The target was a metallophosphoesterase from Sphingomonas.

Target sequence: MFGHLLERIDEDLAMRGGGATEVVILGDFIDRGPDSAALVELLRAFDADSGVTVLMGNHEAMAVDALRGGDEAMALWLGNGGGETLESWDVPPAVLDAGDVEAIAAAARDIVPDDAIAWLEALPHYKIVGDYLFVHAGVRPGVPIADQDPRDLLWIRDEFLDSKADHGHFVIHGHSATEQVQERRNRIGIDTGAYWTGRLTALCLEGTDRWLIST

Starting minibinder sequence: MRIIEFTRENIEEIAQHLREEYGITDFTEFFYGDGEKYPPEVKELRALSPGEFLQKYFREVFMN

Structure prediction before any mutation:
């Protein structure tokens, strides 16, 4: 339960003393679940604060491409859970169920708020804090962060996950869900698949210390 | 500096808490509308830092 996780985080903050706290969301906060529209609006409000960073995930990128682009992008997003997200913005289920991609795209563009789309489109792909690099999926080994293909930052898997390369930063990432948090010398993957497992986890970082808070 | 990473599910629980505790069911209207239907103490939530927000909303329900 998220409420228990936040209680444990707050207890941990009290025990370790003060200092600024920064919250990072690694993306993939839409699709594959109810309430995506509500979460977008809540995160958009939080993102206005300097203590919160919201990163783009591959699902947000697919949504932007679908809402700004043509039917091929919409079809891809619908195949990846976009229908639940559109329904959360009140696109009629009858339109979604009929499967006419052009009609769905027209309805979506009429109904999804323009400023929500603009906010999603503007999301950063990574954040660097000291020695840590926060990114949705990962980085292509051997490529400086400034030269990374944005698609890799959002979609990369085994080429990054299996690499022992020094990326120049310690990489904090999601995207590739596992039953347990995976820690390696060059990265930590914090996506434990809470949608499938019911387990909520937060990673806390302070200086060089790292620890997990779980429900 | 402490950095806390949240997942979609963490944010979903925050949204549910706002609905249950404060009756905030339309976040667009609350954050970007005039908010006239909400008491002043509820509207003040817009000004909290993320840390203050987390403590305020969950301390009263889940701590102590």
């Amino acid at each position: 339960m998220f409420g228990h996780l936040l209680e444990r985080i707050d207890e941990d903050l009290a025990m370790r003393g003060g200092g600024a706290t920064e919250v990072v969301i690694l993306g993939d906060f839409i699709d594959r679940g109810p309430d995506s529209a509500a979460l977008v609006e809540l995160l958009r409000a939080f993102d206005a604060d300097s203590g919160v960073t919201v990163l783009m995930g591959n699902h947000e990128a697919m949504a932007v491409d679908a809402l700004r682009g043509g039917d091929e992008a919409m079809a891809l997003w619908l195949g990846n859970g976009g229908g639940e997200t559109l329904e959360s913005w009140d696109v009629p289920p009858a339109v979604l169920d009929a499967g006419d991609v052009e009609a769905i795209a027209a309805a979506a563009r009429d109904i999804v708020p323009d400023d929500a789309i603009a906010w999603l489109e503007a999301l950063p792909h990574y954040k660097i804090v000291g020695d840590y690099l926060f990114v949705h999926a990962g980085v292509r080994p051997g490529v400086p962060i400034a030269d990374q293909d944005p698609r890799d930052l959002l979609w990369i898997r085994d080429e990054f996950l299996d690499s022992k390369a020094d990326h120049g930063h310690f990489v904090i990432h999601g995207h590739s869900a596992t039953e347990q948090v995976q820690e390696r010398r060059n990265r930590i993957g914090i996506d434990t698949g809470a949608y499938w497992t019911g387990r909520l986890t937060a990673l806390c970082l302070e200086g060089t210390d790292r620890w997990l808070i779980s429900t | 500096m402490r950095i806390i990473e949240f997942t979609r599910e963490n944010i979903e629980e925050i949204a549910q808490h706002l609905r249950e505790e404060y009756g905030i069911t339309d976040f667009t209207e609350f954050f970007y509308g005039d908010g006239e239907k909400y008491p002043p103490e509820v509207k003040e939530l817009r000004a909290l830092s993320p840390g203050e927000f987390l403590q305020k909303y969950f301390r009263e329900v889940f701590m102590n």

All structures here were predicted, and every change in binding was computed from those models rather than measured.

The first trial introduced p.Glu5Tyr into the binder's strand. The starting design could not be placed reliably on the target, so Glu5 had no assignable partners. The modelled interface was essentially unchanged, and the start remained the current lead. With tyrosine, the placement was still uncertain.

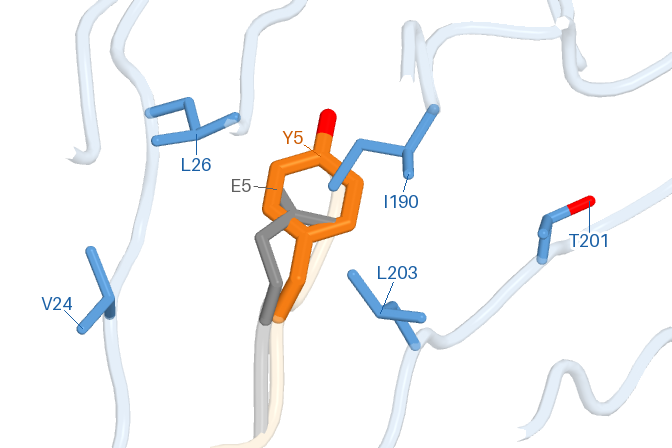
The p.Glu5Tyr site, with the old side chain in gray, the new one in orange, and target residues including Leu26, Ile190 and Leu203 in blue. In every panel, a dashed line is a polar contact in that particular model; a bond that most other predictions lack is treated as absent in the text.

Next came p.Ile11Met in the binder's first helix and p.Phe62Arg in its fourth, again with the original contacts unknown. The calculation disfavored the pair. No dependable binding geometry emerged to explain why.

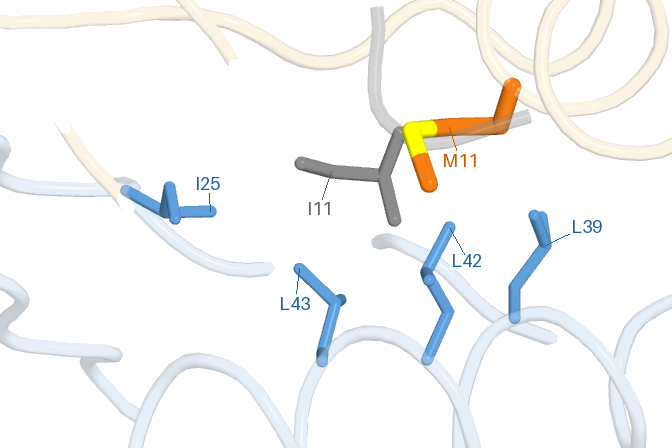
The p.Ile11Met site with target Ile25, Leu39, Leu42 and Leu43.

The third trial combined p.Arg8Ala and p.Ala15Met, at first-helix positions whose partners were also unresolved. The modelled interface deteriorated. This variant had no settled position on the target either, leaving the cause open.

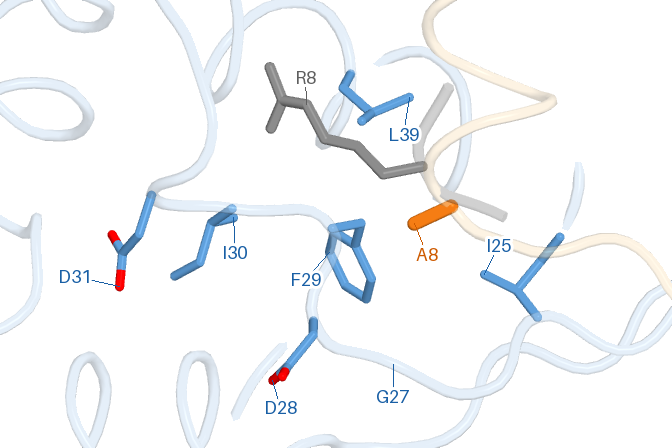
The p.Arg8Ala site with target Asp28, Phe29, Ile30 and Leu39.

In the same helix, p.Glu9Asn neutralized a glutamate with no established contacts. The calculation was indifferent. Asn9 only grazed target Gly193 and Leu200, probably too lightly to matter.

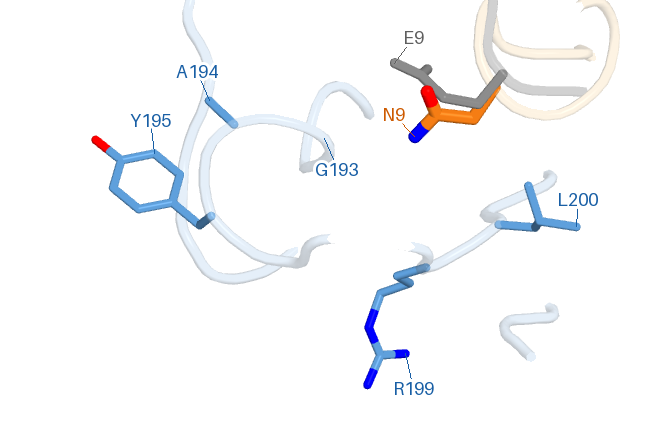
The p.Glu9Asn site with target Gly193, Ala194 and Leu200.

Two conservative mutations followed, p.Arg2Lys in the strand and p.Asn10Gln in the first helix, both at residues with undefined partners. The result was level with the start, which stayed the current lead. Lys2 formed backbone hydrogen bonds with target Ala20 and Glu22 and lay against Thr21 and Glu206, while binder Gln10 met target Leu200. Repulsion between the lysine and nearby target Arg16 may have offset any benefit.

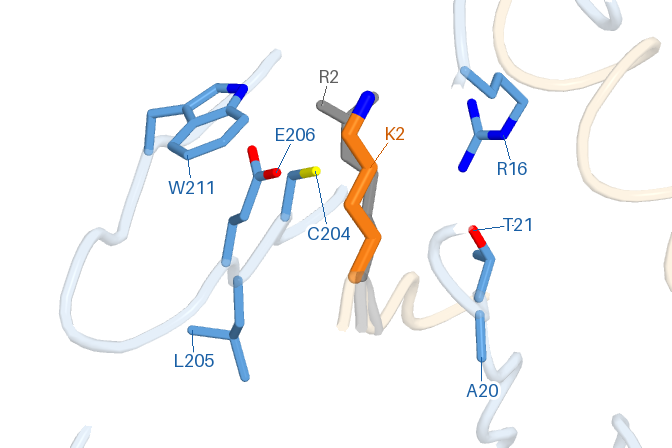
The p.Arg2Lys site with target Arg16, Ala20, Thr21 and Glu206.

The sixth trial returned to the strand's unplaced glutamate with p.Glu5Val. The modelled interface improved greatly, and this variant became the current lead. Val5 nestled among target Leu26, Phe134, Ile172, Ile190 and Leu203, and hydrogen-bonded to Leu203 backbone to backbone. Valine is compact, nonpolar and well suited to strands. It plausibly fitted a pocket where glutamate's charge was costly to bury and tyrosine was too large.

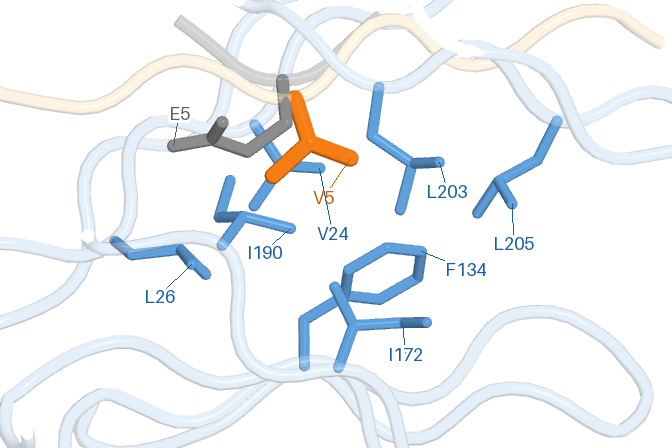
The p.Glu5Val site with target Leu26, Phe134, Ile172, Ile190 and Leu203.

Nearby in the strand, p.Ile3Trp replaced a residue resting on target Val129, Phe134 and Leu205. It was disfavored by the calculation. Trp3 kept the backbone bond to target Leu205 and reached Glu22, Val24 and Lys127, but left Phe134. Binder Phe53 also lost target Phe46. The broad ring may have fitted less snugly than isoleucine despite touching more residues.

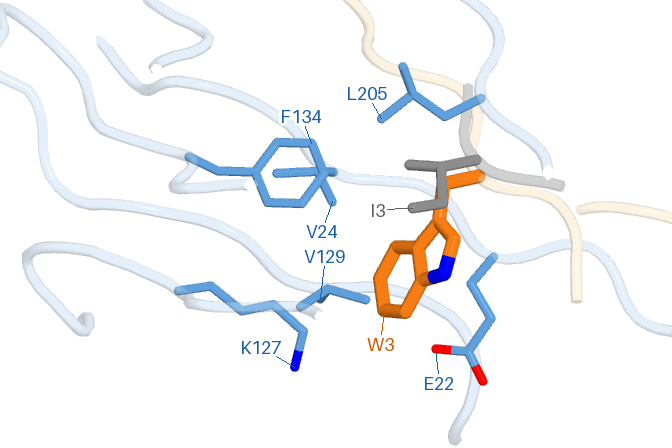
The p.Ile3Trp site with target Lys127, Val129, Phe134 and Leu205.

The eighth trial paired p.Glu13Ala in the first helix with p.Tyr57Trp in the fourth. Glu13 had leaned on target Leu200, whereas binder Tyr57 had no consistent partner. The calculation strongly favored the pair, and both were carried forward. Ala13 still touched target Leu200, and Trp57 reached target Leu5. Binder Arg2 and Phe58 gained target Thr21 and Ala202, respectively. Removing a charge beside a leucine could have helped, as could the larger ring, but their effects were not separated.

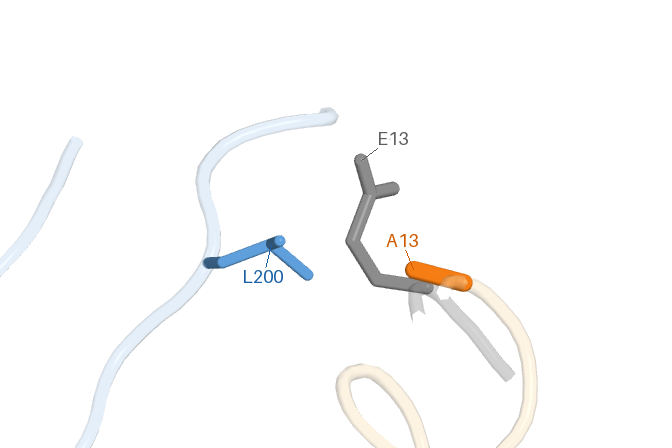
The p.Glu13Ala site with target Leu200.

On that background came p.Phe6Leu and p.Trp57Leu. In the strand, Phe6 had touched target Val23 and Ala202 and bonded to the Val24 backbone, while the binder's tryptophan lay on target Leu5. The modelled interface improved, giving a new current lead. Leu6 gave up target Ala202 but added a backbone bond to Leu26. Binder Leu57 settled on target Phe46, and binder Leu18 and Phe31 gained target Leu42 as binder Ile14 lost it. The smaller side chains may together have let the strand and helices seat better.

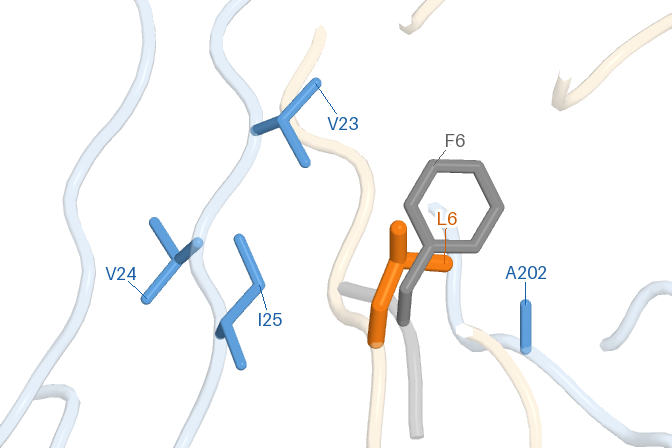
The p.Phe6Leu site with target Val23, Val24, Ile25 and Ala202.

The tenth trial joined p.Ser49Thr, in a loop, to p.Leu54Phe, in the fourth helix. Ser49 had hydrogen-bonded to target Asp49, and Leu54 had sat against target Val23, Phe46 and Val52. A large deterioration of the modelled interface followed. The threonine lost that hydrogen bond, the phenylalanine lost Val52, and binder Leu6 no longer bonded to target Leu26. Crowding by either larger residue was a plausible cause.

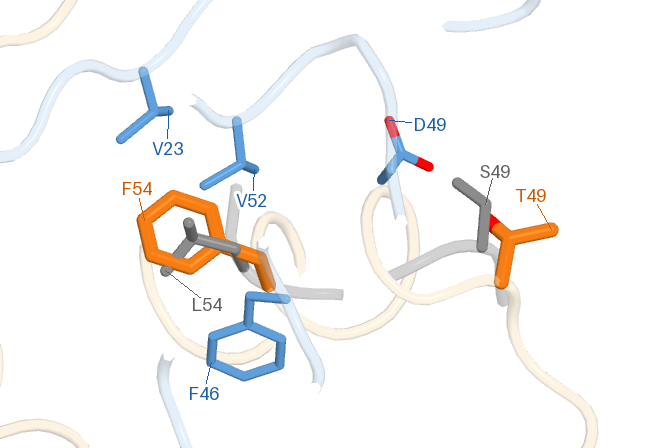
The p.Leu54Phe and p.Ser49Thr sites with target Val23, Phe46, Asp49 and Val52.

In the loop after the strand, p.Thr7Lys altered a residue touching target Ile190. The calculation showed no clear preference, so threonine stayed. Lys7 kept that contact and hydrogen-bonded to target Thr192 and the Ile190 backbone. Such bonds compete with water, which may explain the lack of gain.

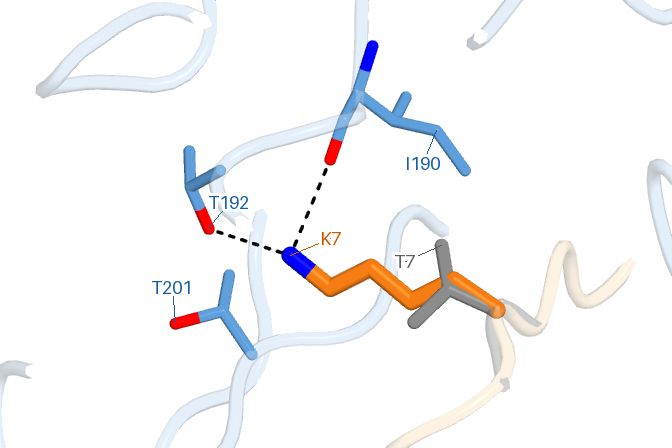
The p.Thr7Lys site with target Ile190, Thr192 and Thr201.

The next mutation was p.Glu9Phe. In the current lead, Glu9 touched target Ala194 and sat near the similarly charged Asp191. The modelled interface held about steady, and the mutation was not kept. Phe9 spread across target Gly193, Ala194, Tyr195 and Leu200, but binder Arg8 lost its hydrogen bonds to target Phe29 and Ile30. Gains and losses may have cancelled.

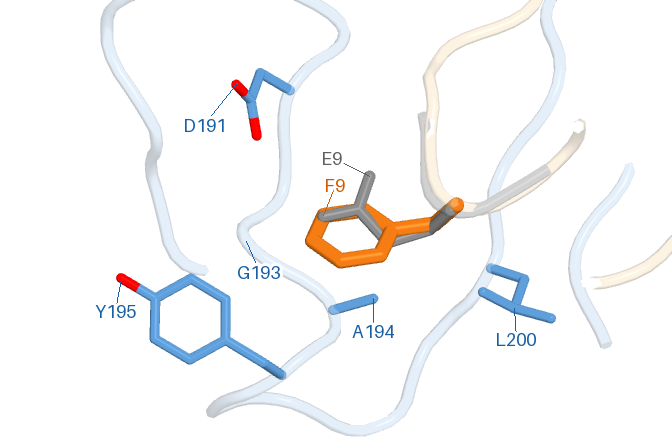
The p.Glu9Phe site with target Asp191, Ala194, Tyr195 and Leu200.

The thirteenth trial restored two starting residues through p.Leu6Phe and p.Ala13Glu. Leu6 had touched target Val23 and paired with the Val24 and Leu26 backbones, while Ala13 met target Leu200. This combination was disfavored. Phe6 added target Ile25 but lacked the Leu26 bond, as it had earlier, and Glu13 remained against target Leu200. Poorer strand pairing or the returning charge could each have contributed.

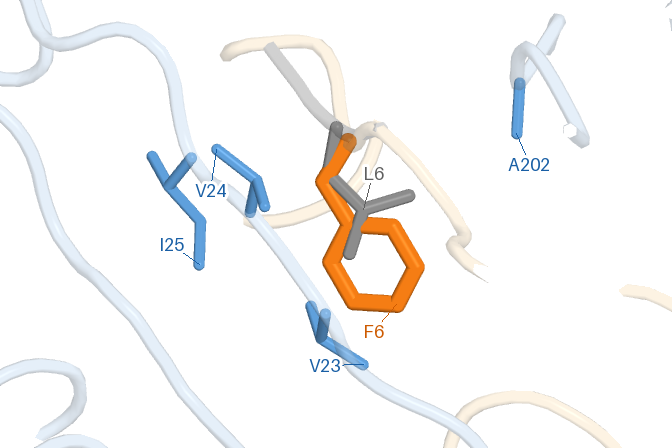
The p.Leu6Phe site with target Val23, Val24, Ile25 and Ala202.

The first helix then received p.Arg8Lys and p.Ala15Ile. Arg8 had hydrogen-bonded to the target backbone at Phe29, Ile30 and Arg32, and Ala15 had just brushed target Leu39 and Leu42. The modelled interface deteriorated sharply. Lys8 bonded to the backbone of target Asp31 and Arg32, Ile15 pressed on target Ala38 and Leu39, and the strand's bond to target Leu26 disappeared. Lysine lacks arginine's broad array of hydrogen-bond donors, and isoleucine may have wedged the helix outward, but neither was tested alone.

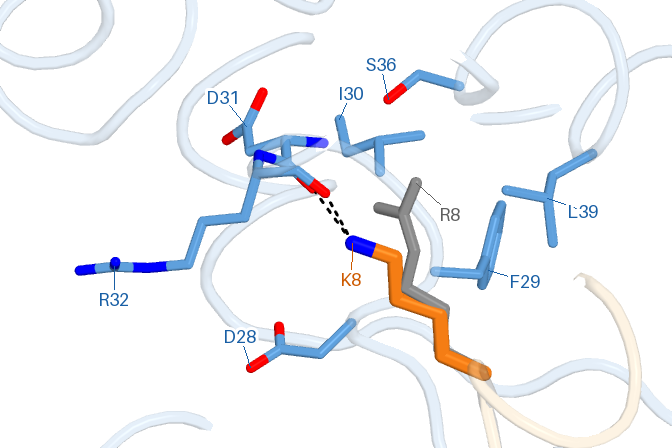
The p.Arg8Lys site with target Phe29, Ile30, Asp31 and Arg32.

Near the end of the fourth helix, p.Phe62Ala replaced a ring that contacted target Leu200, Thr201, Ala202, Ile213 and Thr215. The calculation strongly disfavored it. Ala62 kept only a glancing contact with target Thr215, and binder Leu6 and Arg8 lost hydrogen bonds. The ring had probably anchored the helix by covering this largely nonpolar patch.

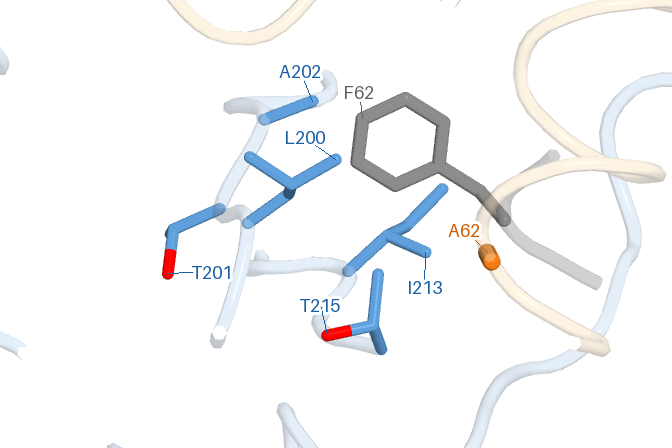
The p.Phe62Ala site with target Leu200, Ala202, Ile213 and Thr215.

The sixteenth trial combined p.Glu12Lys and p.Leu54Tyr. Glu12, in the first helix, had rested on target Leu39, and binder Leu54 on target Val23, Phe46 and Val52. Here the modelled interface deteriorated greatly. Lys12 kept its contact and bonded to the backbone of target Arg32. Tyr54 lost target Phe46, and binder Arg8 shifted its bonding from target Phe29 and Ile30 to Asp28. Both aromatic replacements at position 54 thus accompanied large losses, suggesting limited room, although each came with another mutation.

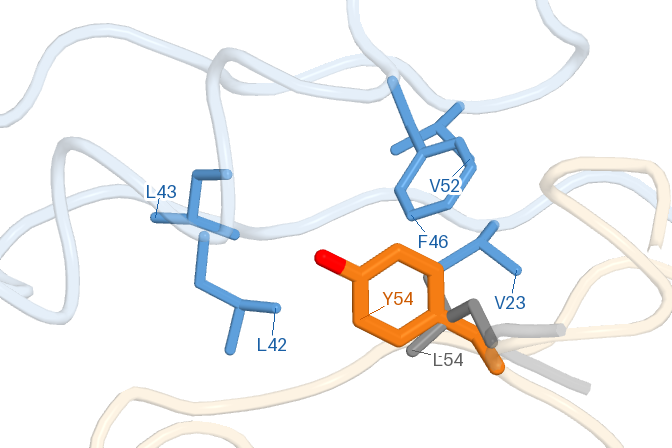
The p.Leu54Tyr site with target Val23, Phe46 and Val52.

With p.Glu9Gln, an amide replaced the acid lying against target Ala194 and near Asp191. The calculation registered little difference, and the current lead stood. Gln9 touched target Trp196, while binder Arg8 lost its bond to target Phe29. As asparagine and phenylalanine had also changed little, the charge at position 9 seemed unimportant.

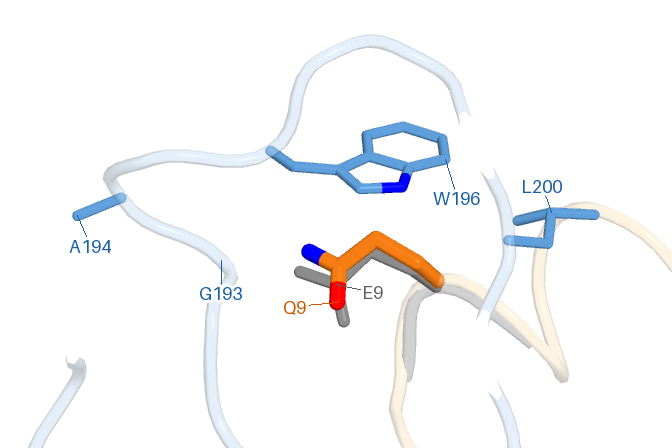
The p.Glu9Gln site with target Gly193, Ala194, Trp196 and Leu200.

The best design overall came from the ninth trial and was strongly favored over the start by the calculation. It carried p.Glu5Val, p.Phe6Leu, p.Glu13Ala and p.Tyr57Leu, and its interface was predicted with confidence.

Final sequence: MRIIVLTRENIEAIAQHLREEYGITDFTEFFYGDGEKYPPEVKELRALSPGEFLQKLFREVFMN

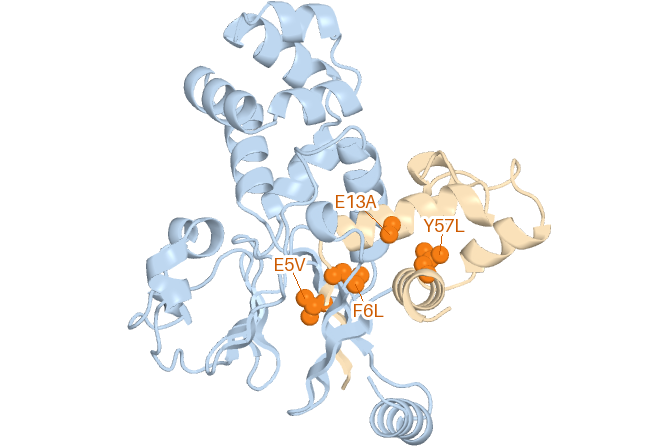
The whole final complex, with the target in pale blue, the binder in pale orange and side chains differing from the start as orange spheres.

The predictions favored a binder whose strand paired with the target backbone on both sides, along Ala20 to Leu26 and at Leu203 and Leu205. Single mutations gave the firmest guidance on binder side chains: a compact nonpolar valine at position 5, isoleucine over tryptophan at 3, and a large hydrophobic group such as phenylalanine at 62.

Paired mutations more tentatively supported leucines at binder positions 6, 54 and 57, around target Val23 and Phe46, and alanines at binder positions 13 and 15. They also supported keeping binder Arg8 against the target's Phe29 to Arg32 loop and binder Ser49 beside target Asp49. Extra contacts from binder positions 7 and 9 brought no predicted benefit. The calculation argued against glutamate or tyrosine at 5, a truncated side chain at 62, and added bulk at 3 and probably at 6, 15 and 54.